Interviewer: How does a nanobody grip a site where greasy and polar side chains sit together? That is the problem posed by this muconolactone isomerase domain-containing protein from Pseudomonadota.

The target is: MAHTTSMPATPTTKILAIGTFPPGTDMQLVQSILPTEVRETAQLYLGGAIDQWYSLQDQPGVVFILNMTDVSQAHEMLEELPLGKAHLMTFSLLPIGPLKPLSKLF

The starting nanobody is: EVQLVESGGGLVQAGESLRLSCAASGSIGEFFVEGWYRQPPGKQREGVAAIFFEDITVYAESVKGRFAISKANAKNTVYLQMNSLRPEDTAVYYCKVSTGGKQYWGQGTQVTVSS

In silico complex, binder last:
Amino acid sequence: MAHTTSMPATPTTKILAIGTFPPGTDMQLVQSILPTEVRETAQLYLGGAIDQWYSLQDQPGVVFILNMTDVSQAHEMLEELPLGKAHLMTFSLLPIGPLKPLSKLF
Amino acid sequence: EVQLVESGGGLVQAGESLRLSCAASGSIGEFFVEGWYRQPPGKQREGVAAIFFEDITVYAESVKGRFAISKANAKNTVYLQMNSLRPEDTAVYYCKVSTGGKQYWGQGTQVTVSS
């Protein structure tokens, strides 16, 4: 069966950000920062940078869907939040976009 | 299904006050975000004020100290009290609510502030 295909590119339209705490993180210190952290992330939501906000359910952490396309700028923005400044939360950032046509993988 | 209806807009002079209301209808779960946004003439929509998780309020810097967001517990209604209005507050004002993954917008109410 002939099966040479290529996946068409789709544009980056959002960034998925996953914030977690490394092992050994002082969670008491995290708790002391959280009221300020929540207020500042709410400000980002009001300003339009955060589209959606979720808590991880199986571990401490957050997931943001960001209305941004530049990974470096998104990372800088998140590192300016209190938990980022304190070097307590680590962010993994993934550019995402419309679902590629899966039929072209075969 | 959620429908949002804004009311309370109008024409006022600078320095006056208006109170906007946003009534939600339909079967609604708990809202995680309830807020007001505005679109000034010829500009993009911008955030004005929001209530996050029932009790955390945030405001755009341009309206802090002049505007106050509040809600009525029993009526699924969100209010925006706008005091000391300025001509630059002229915009169509929209309410928005979020239930965790879905967002709902009202149709908008015009606020015009004359000098």

Designer: It has to cover hydrophobic surface without stranding polar groups. Every structure and binding effect here is a model's prediction, not a measurement. Numbering runs sequentially along each chain, with no antibody scheme.

Interviewer: Start with F52W/I56M/V58G in the binder's CDR2. F52 rests on target A42 and W53, I56 grazes target V38 and R39, and V58 lies against target A42 and L46. Does this hurt binding?

Designer: Yes, predicted binding suffers badly, and no reliable pose emerges. Tryptophan may crowd the target helix while glycine strips away packing, but the effects can't be separated. We keep the starting design.

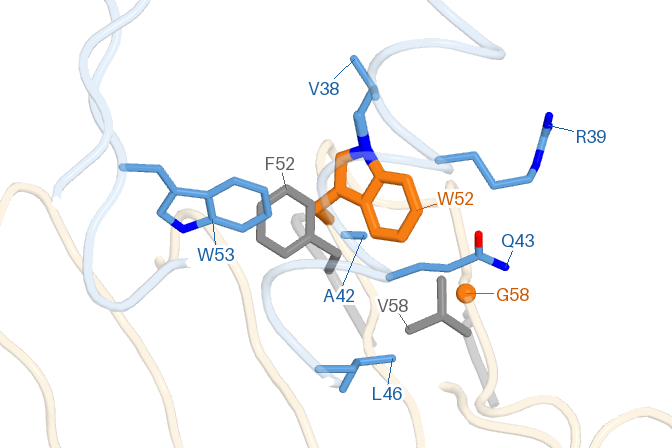
F52W and V58G near target A42, L46 and W53, with old side chains gray, new ones orange and target residues blue. These views use one predicted model apiece and draw its polar contacts as dashes; the text follows the consensus of the predictions, so the two can differ.

Interviewer: Next is V58W/Y59T. Beside V58's hydrophobic contacts, binder Y59 makes a backbone hydrogen bond to target Q43. Is binding worse or better?

Designer: Far worse in the prediction, with no dependable placement. A tryptophan is probably too large for the space valine fills, though threonine may contribute.

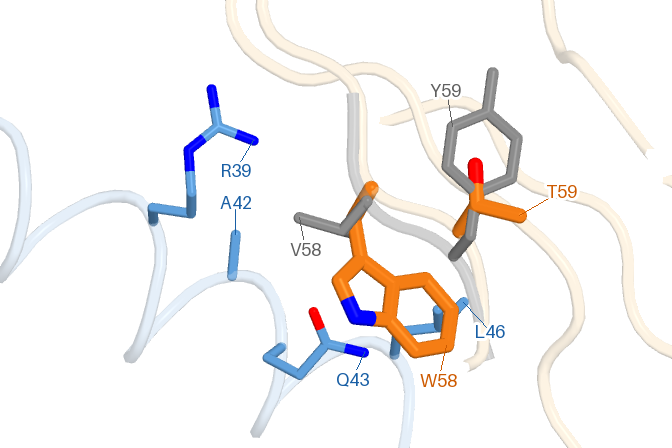
V58W and Y59T overlaid on the earlier pose, near target A42, Q43 and L46.

Interviewer: So if I introduce F52I/Y59H, changing the rings at target W53 and Q43, does binding go down?

Designer: No, it is predicted to hold steady. I52 still covers target A42 and W53, H59 keeps the backbone bond, and binder I56 settles against target V38. Position 52 apparently needn't be aromatic. With no gain, the starting design stays.

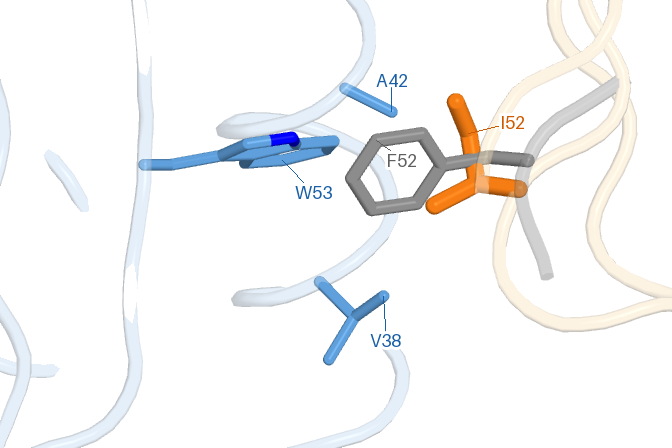
F52I beside target V38, A42 and W53.

Interviewer: In CDR1, V33 leans on target Y45, while I56 only brushes the helix. Does V33I/I56L hurt?

Designer: No, it helps in the model, and this becomes the working design. I33 stays on Y45, and L56 now packs against target V38 and R39. Binder F53 also meets target W53, and binder S98 hydrogen-bonds to Y45. Slightly longer reach probably tightens the fit, though neither mutation can claim sole credit.

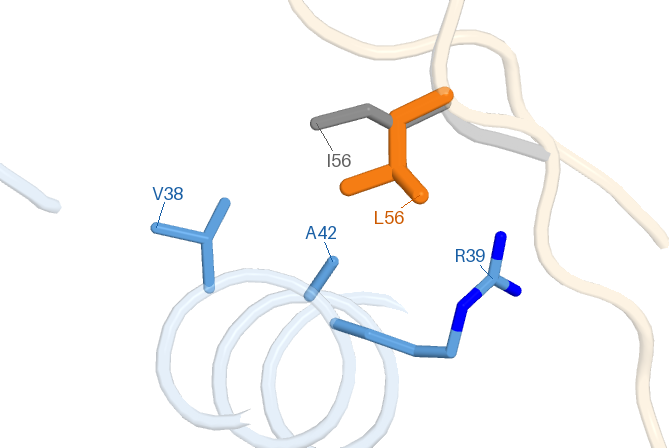
I56L beside target V38, R39 and A42.

Interviewer: F52 now touches target A42, Y45 and W53, and L56 covers V38 and R39. Worse or better with F52N/L56R?

Designer: Much worse, by prediction, and the model cannot place the binder with confidence. Both hydrophobic contacts turn polar, and the arginine may be repelled by target R39.

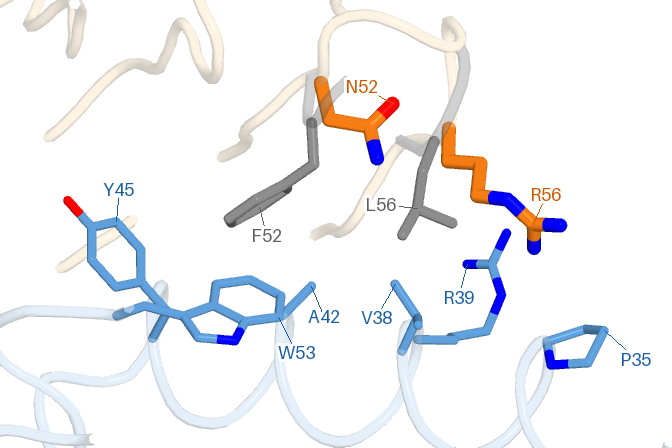
F52N and L56R overlaid on the earlier pose, near target V38, R39, A42 and W53.

Interviewer: Binder Y59 bonds to target Q43, and CDR3's S98 to target Y45. With Y59M/S98Y, does binding drop?

Designer: Yes, modelled binding drops. M59 only skims target Q43 and L46, and Y98 skims Y45, W53 and Y54. Binder V58 gains contact with Q43 and binder Q103 bonds to Y45, but that apparently doesn't repay the two lost hydrogen bonds.

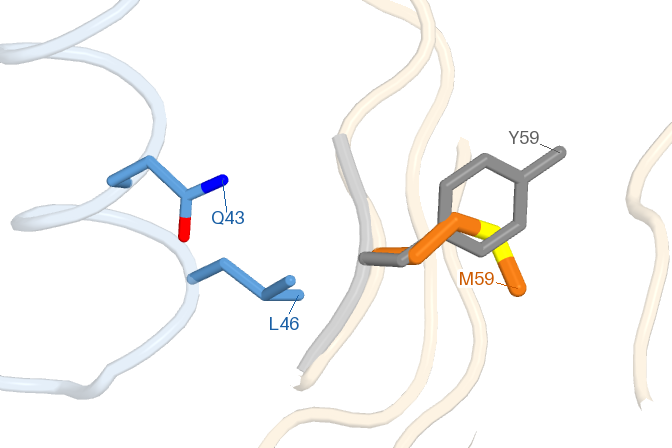
Y59M beside target Q43 and L46.

Interviewer: Binder F53 lies on target V38 and W53, and T57 makes a backbone hydrogen bond to target R39. Does F53P/T57I hurt?

Designer: No, predicted binding improves, so both mutations join the working design. P53 makes no lasting contact, I57 keeps the backbone bond, and binder V58 adds packing on target Q43. The contacts hardly explain the gain; proline may stiffen the loop in a useful shape.

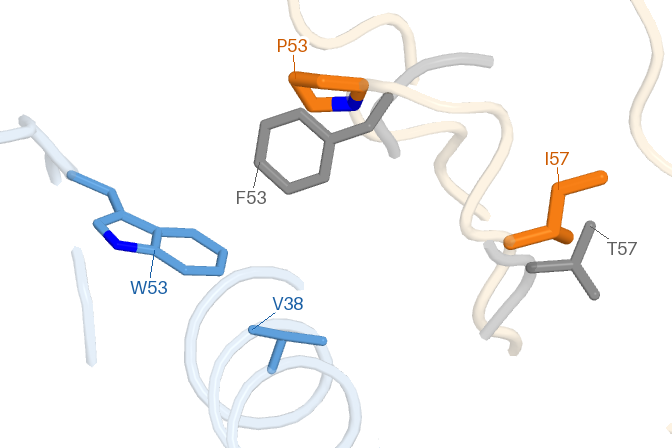
F53P and T57I, with target V38 and W53.

Interviewer: I33 sits on target Y45, and L56 on V38 and R39. Is I33L/L56M worse or better?

Designer: Worse in the model, although both keep their partners. Binder F32 gains target W53, while binder Q103 trades its bond to the target D51 backbone for one to Y45. Side-chain shape may matter here beyond simple greasiness.

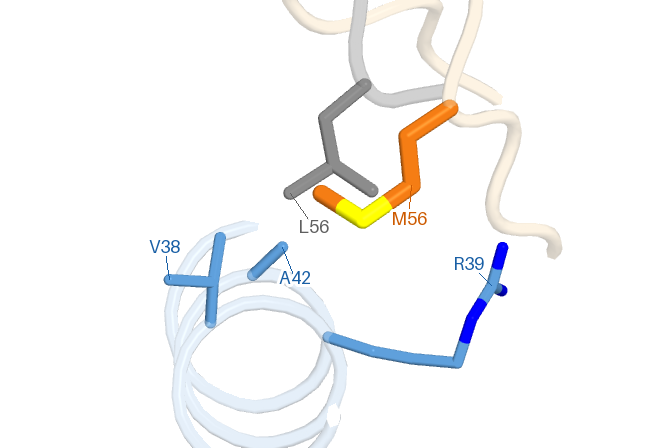
L56M beside target V38, R39 and A42.

Interviewer: Suppose I introduce F52Y/L56E, adding a hydroxyl to the ring by target W53 and replacing the leucine on V38 and R39. Does binding go down?

Designer: Yes, the prediction falls sharply, with no trustworthy pose. Glutamate might seem a partner for R39, but it would also lie against hydrophobic V38. Burying that charge, or the hydroxyl, could be costly.

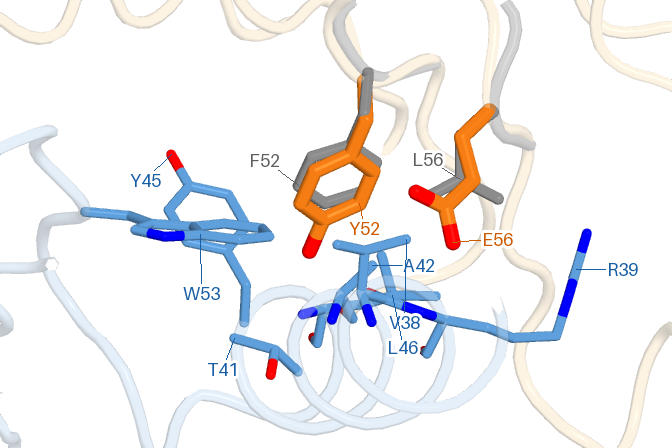
F52Y and L56E overlaid on the earlier pose, near target V38, R39, Y45 and W53.

Interviewer: Y59 has its backbone bond to target Q43, and CDR3's K96 only grazes target Y45 at this stage. Does Y59F/K96P hurt?

Designer: Yes, severely in the model, which finds no convincing complex. Phenylalanine could still make a backbone bond, so I suspect proline distorts the base of CDR3, though nothing isolates it.

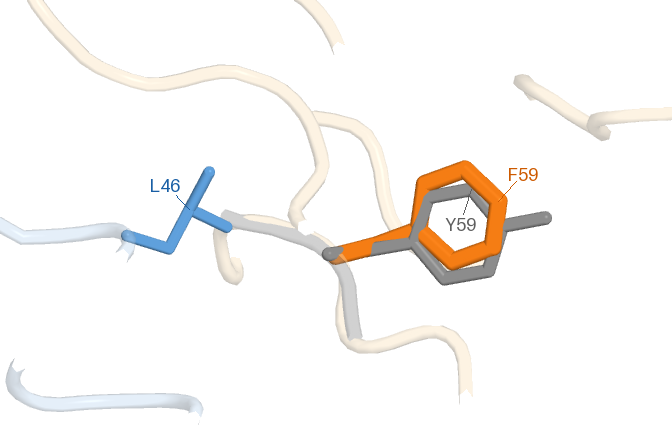
Y59F overlaid on the earlier pose, near target L46.

Interviewer: What about F52G/G101N? F52 spans target A42, Y45 and W53, and CDR3's G101 brushes target Q52 and Y54. Worse or better?

Designer: Predicted binding is worse. G52 loses steady contact, while N101 packs on Y54 and binder L56 reaches A42. Those additions probably can't make up for the hole left by the ring.

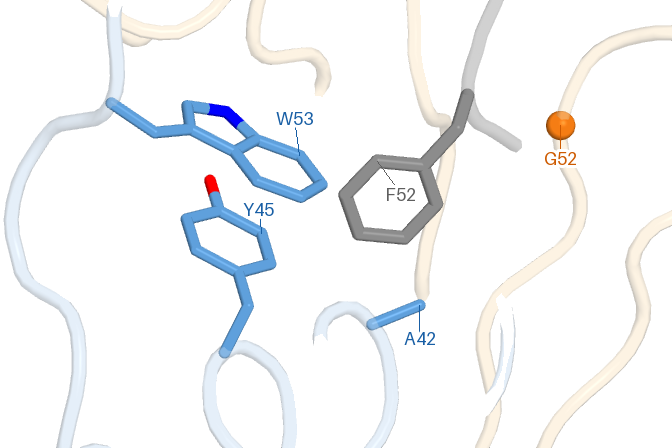
F52G beside target A42, Y45 and W53.

Interviewer: Binder S98 now just grazes target Y45, and Q103 bonds to the target D51 backbone. If I introduce S98Q/Q103G, does binding go down?

Designer: No, it is expected to hold about level. Q98 hydrogen-bonds to Y45, while G103 lets go of the target, so gain and loss may cancel. The working design stays as it is.

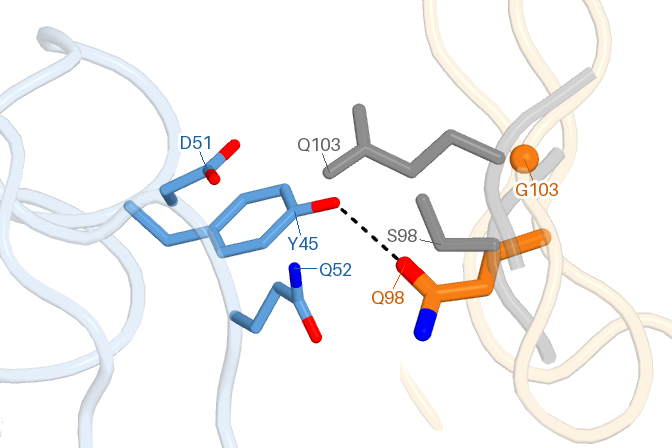
S98Q and Q103G, with target Y45, D51 and Q52.

Interviewer: Take I33W/L56W/V58W. The old residues cover target Y45, then V38 and R39, then A42, Q43 and L46. Does that hurt?

Designer: Yes, predicted binding is far poorer, and the binder docks differently. W33 lands on target D26 and L29, W56 on P82, K85 and A86, and W58 on the target's S32 and I33. The original site probably cannot accommodate so much bulk.

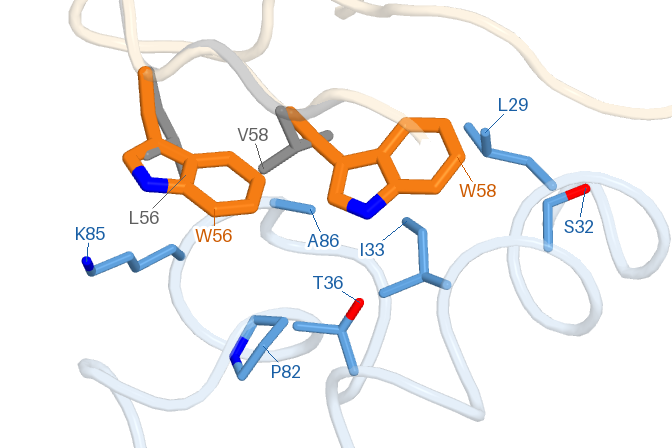
L56W and V58W, with the two binders overlaid, near target S32, I33, P82, K85 and A86.

Interviewer: F52Y/L56D/G101S changes the ring on target W53, the leucine on V38 and R39, and the glycine near Q52 and Y54. Worse or better?

Designer: Far worse, as modelled, with no settled pose. Charge at binder position 56 again looks unwelcome, but every charged version comes with a mutation at 52, so the blame remains shared.

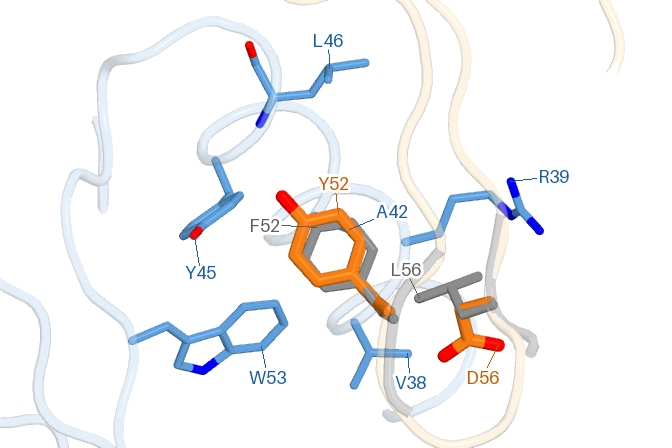
F52Y and L56D overlaid on the earlier pose, near target V38, R39, A42 and W53.

Interviewer: In CDR3, G101 brushes target Q52 and Y54, K102 has no steady partner, and Q103 bonds to the target D51 backbone. With G101S/K102G/Q103R, does binding go down?

Designer: No, it goes up in the prediction, and this becomes the working design. R103 forms a salt bridge with D51 and packs on Q52. That charge pairing is the likeliest cause, although S101 and G102, which make no lasting contact, could help shape the loop.

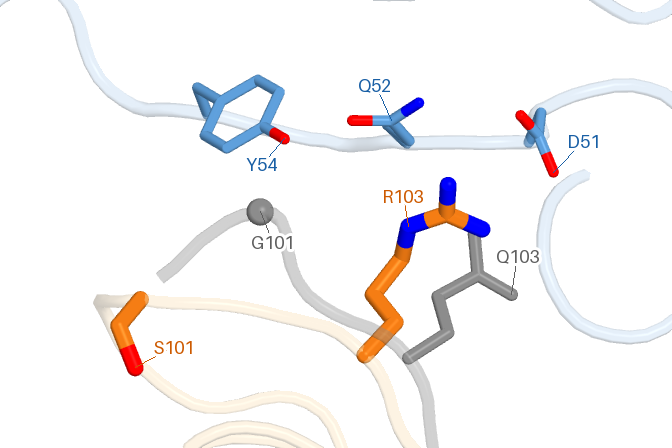
Q103R and G101S, with target D51, Q52 and Y54.

Interviewer: Binder I33 rests on target Y45, V58 on A42, Q43 and L46, and Y59 bonds to Q43. Does I33D/V58H/Y59D hurt?

Designer: Yes, modelled binding falls steeply and the pose changes. D33 bonds to target H75 but sits near the like charge of E79, H58 meets target V71 and P95, and D59 has no steady partner. Polar replacements probably forfeit the original hydrophobic fit.

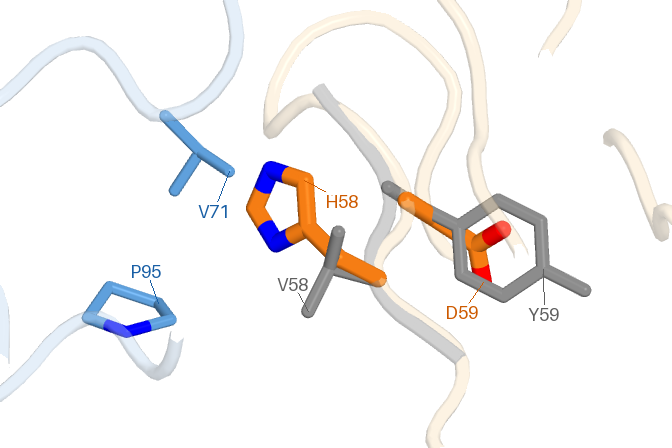
V58H and Y59D, with the two binders overlaid, near target V71 and P95.

Interviewer: Which design comes out best overall?

Designer: The one carrying V33I/F53P/I56L/T57I/G101S/K102G/Q103R. It is predicted to bind far better than the start, with a confidently modelled interface.

Its sequence is: EVQLVESGGGLVQAGESLRLSCAASGSIGEFFIEGWYRQPPGKQREGVAAIFPEDLIVYAESVKGRFAISKANAKNTVYLQMNSLRPEDTAVYYCKVSTGSGRYWGQGTQVTVSS

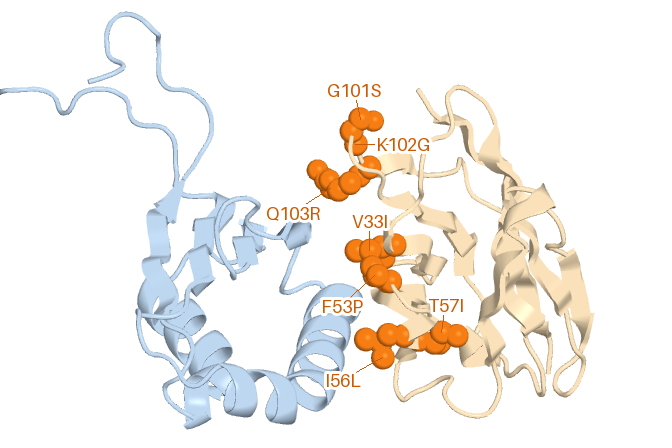
The final complex, with the target pale blue, the binder pale orange and side chains that differ from the start as orange spheres.

Interviewer: What does this target want from a binder?

Designer: The predictions favor well-fitted hydrophobic side chains along its helix: binder I33 on target Y45, framework Y37 on L46, L56 on V38 and R39, and V58 on A42, Q43 and L46. Binder position 52 covers target A42 and W53, with phenylalanine or, apparently, isoleucine.

Polar contacts complete the grip. Binder I57 and Y59 make backbone hydrogen bonds to target R39 and Q43, binder K96 and S98 bond to target Y45, and binder R103 pairs with target D51.

Although these mutations never come singly, the predictions argue against tryptophan or charge in the hydrophobic positions, glycine at 52 or 58, and proline at 96.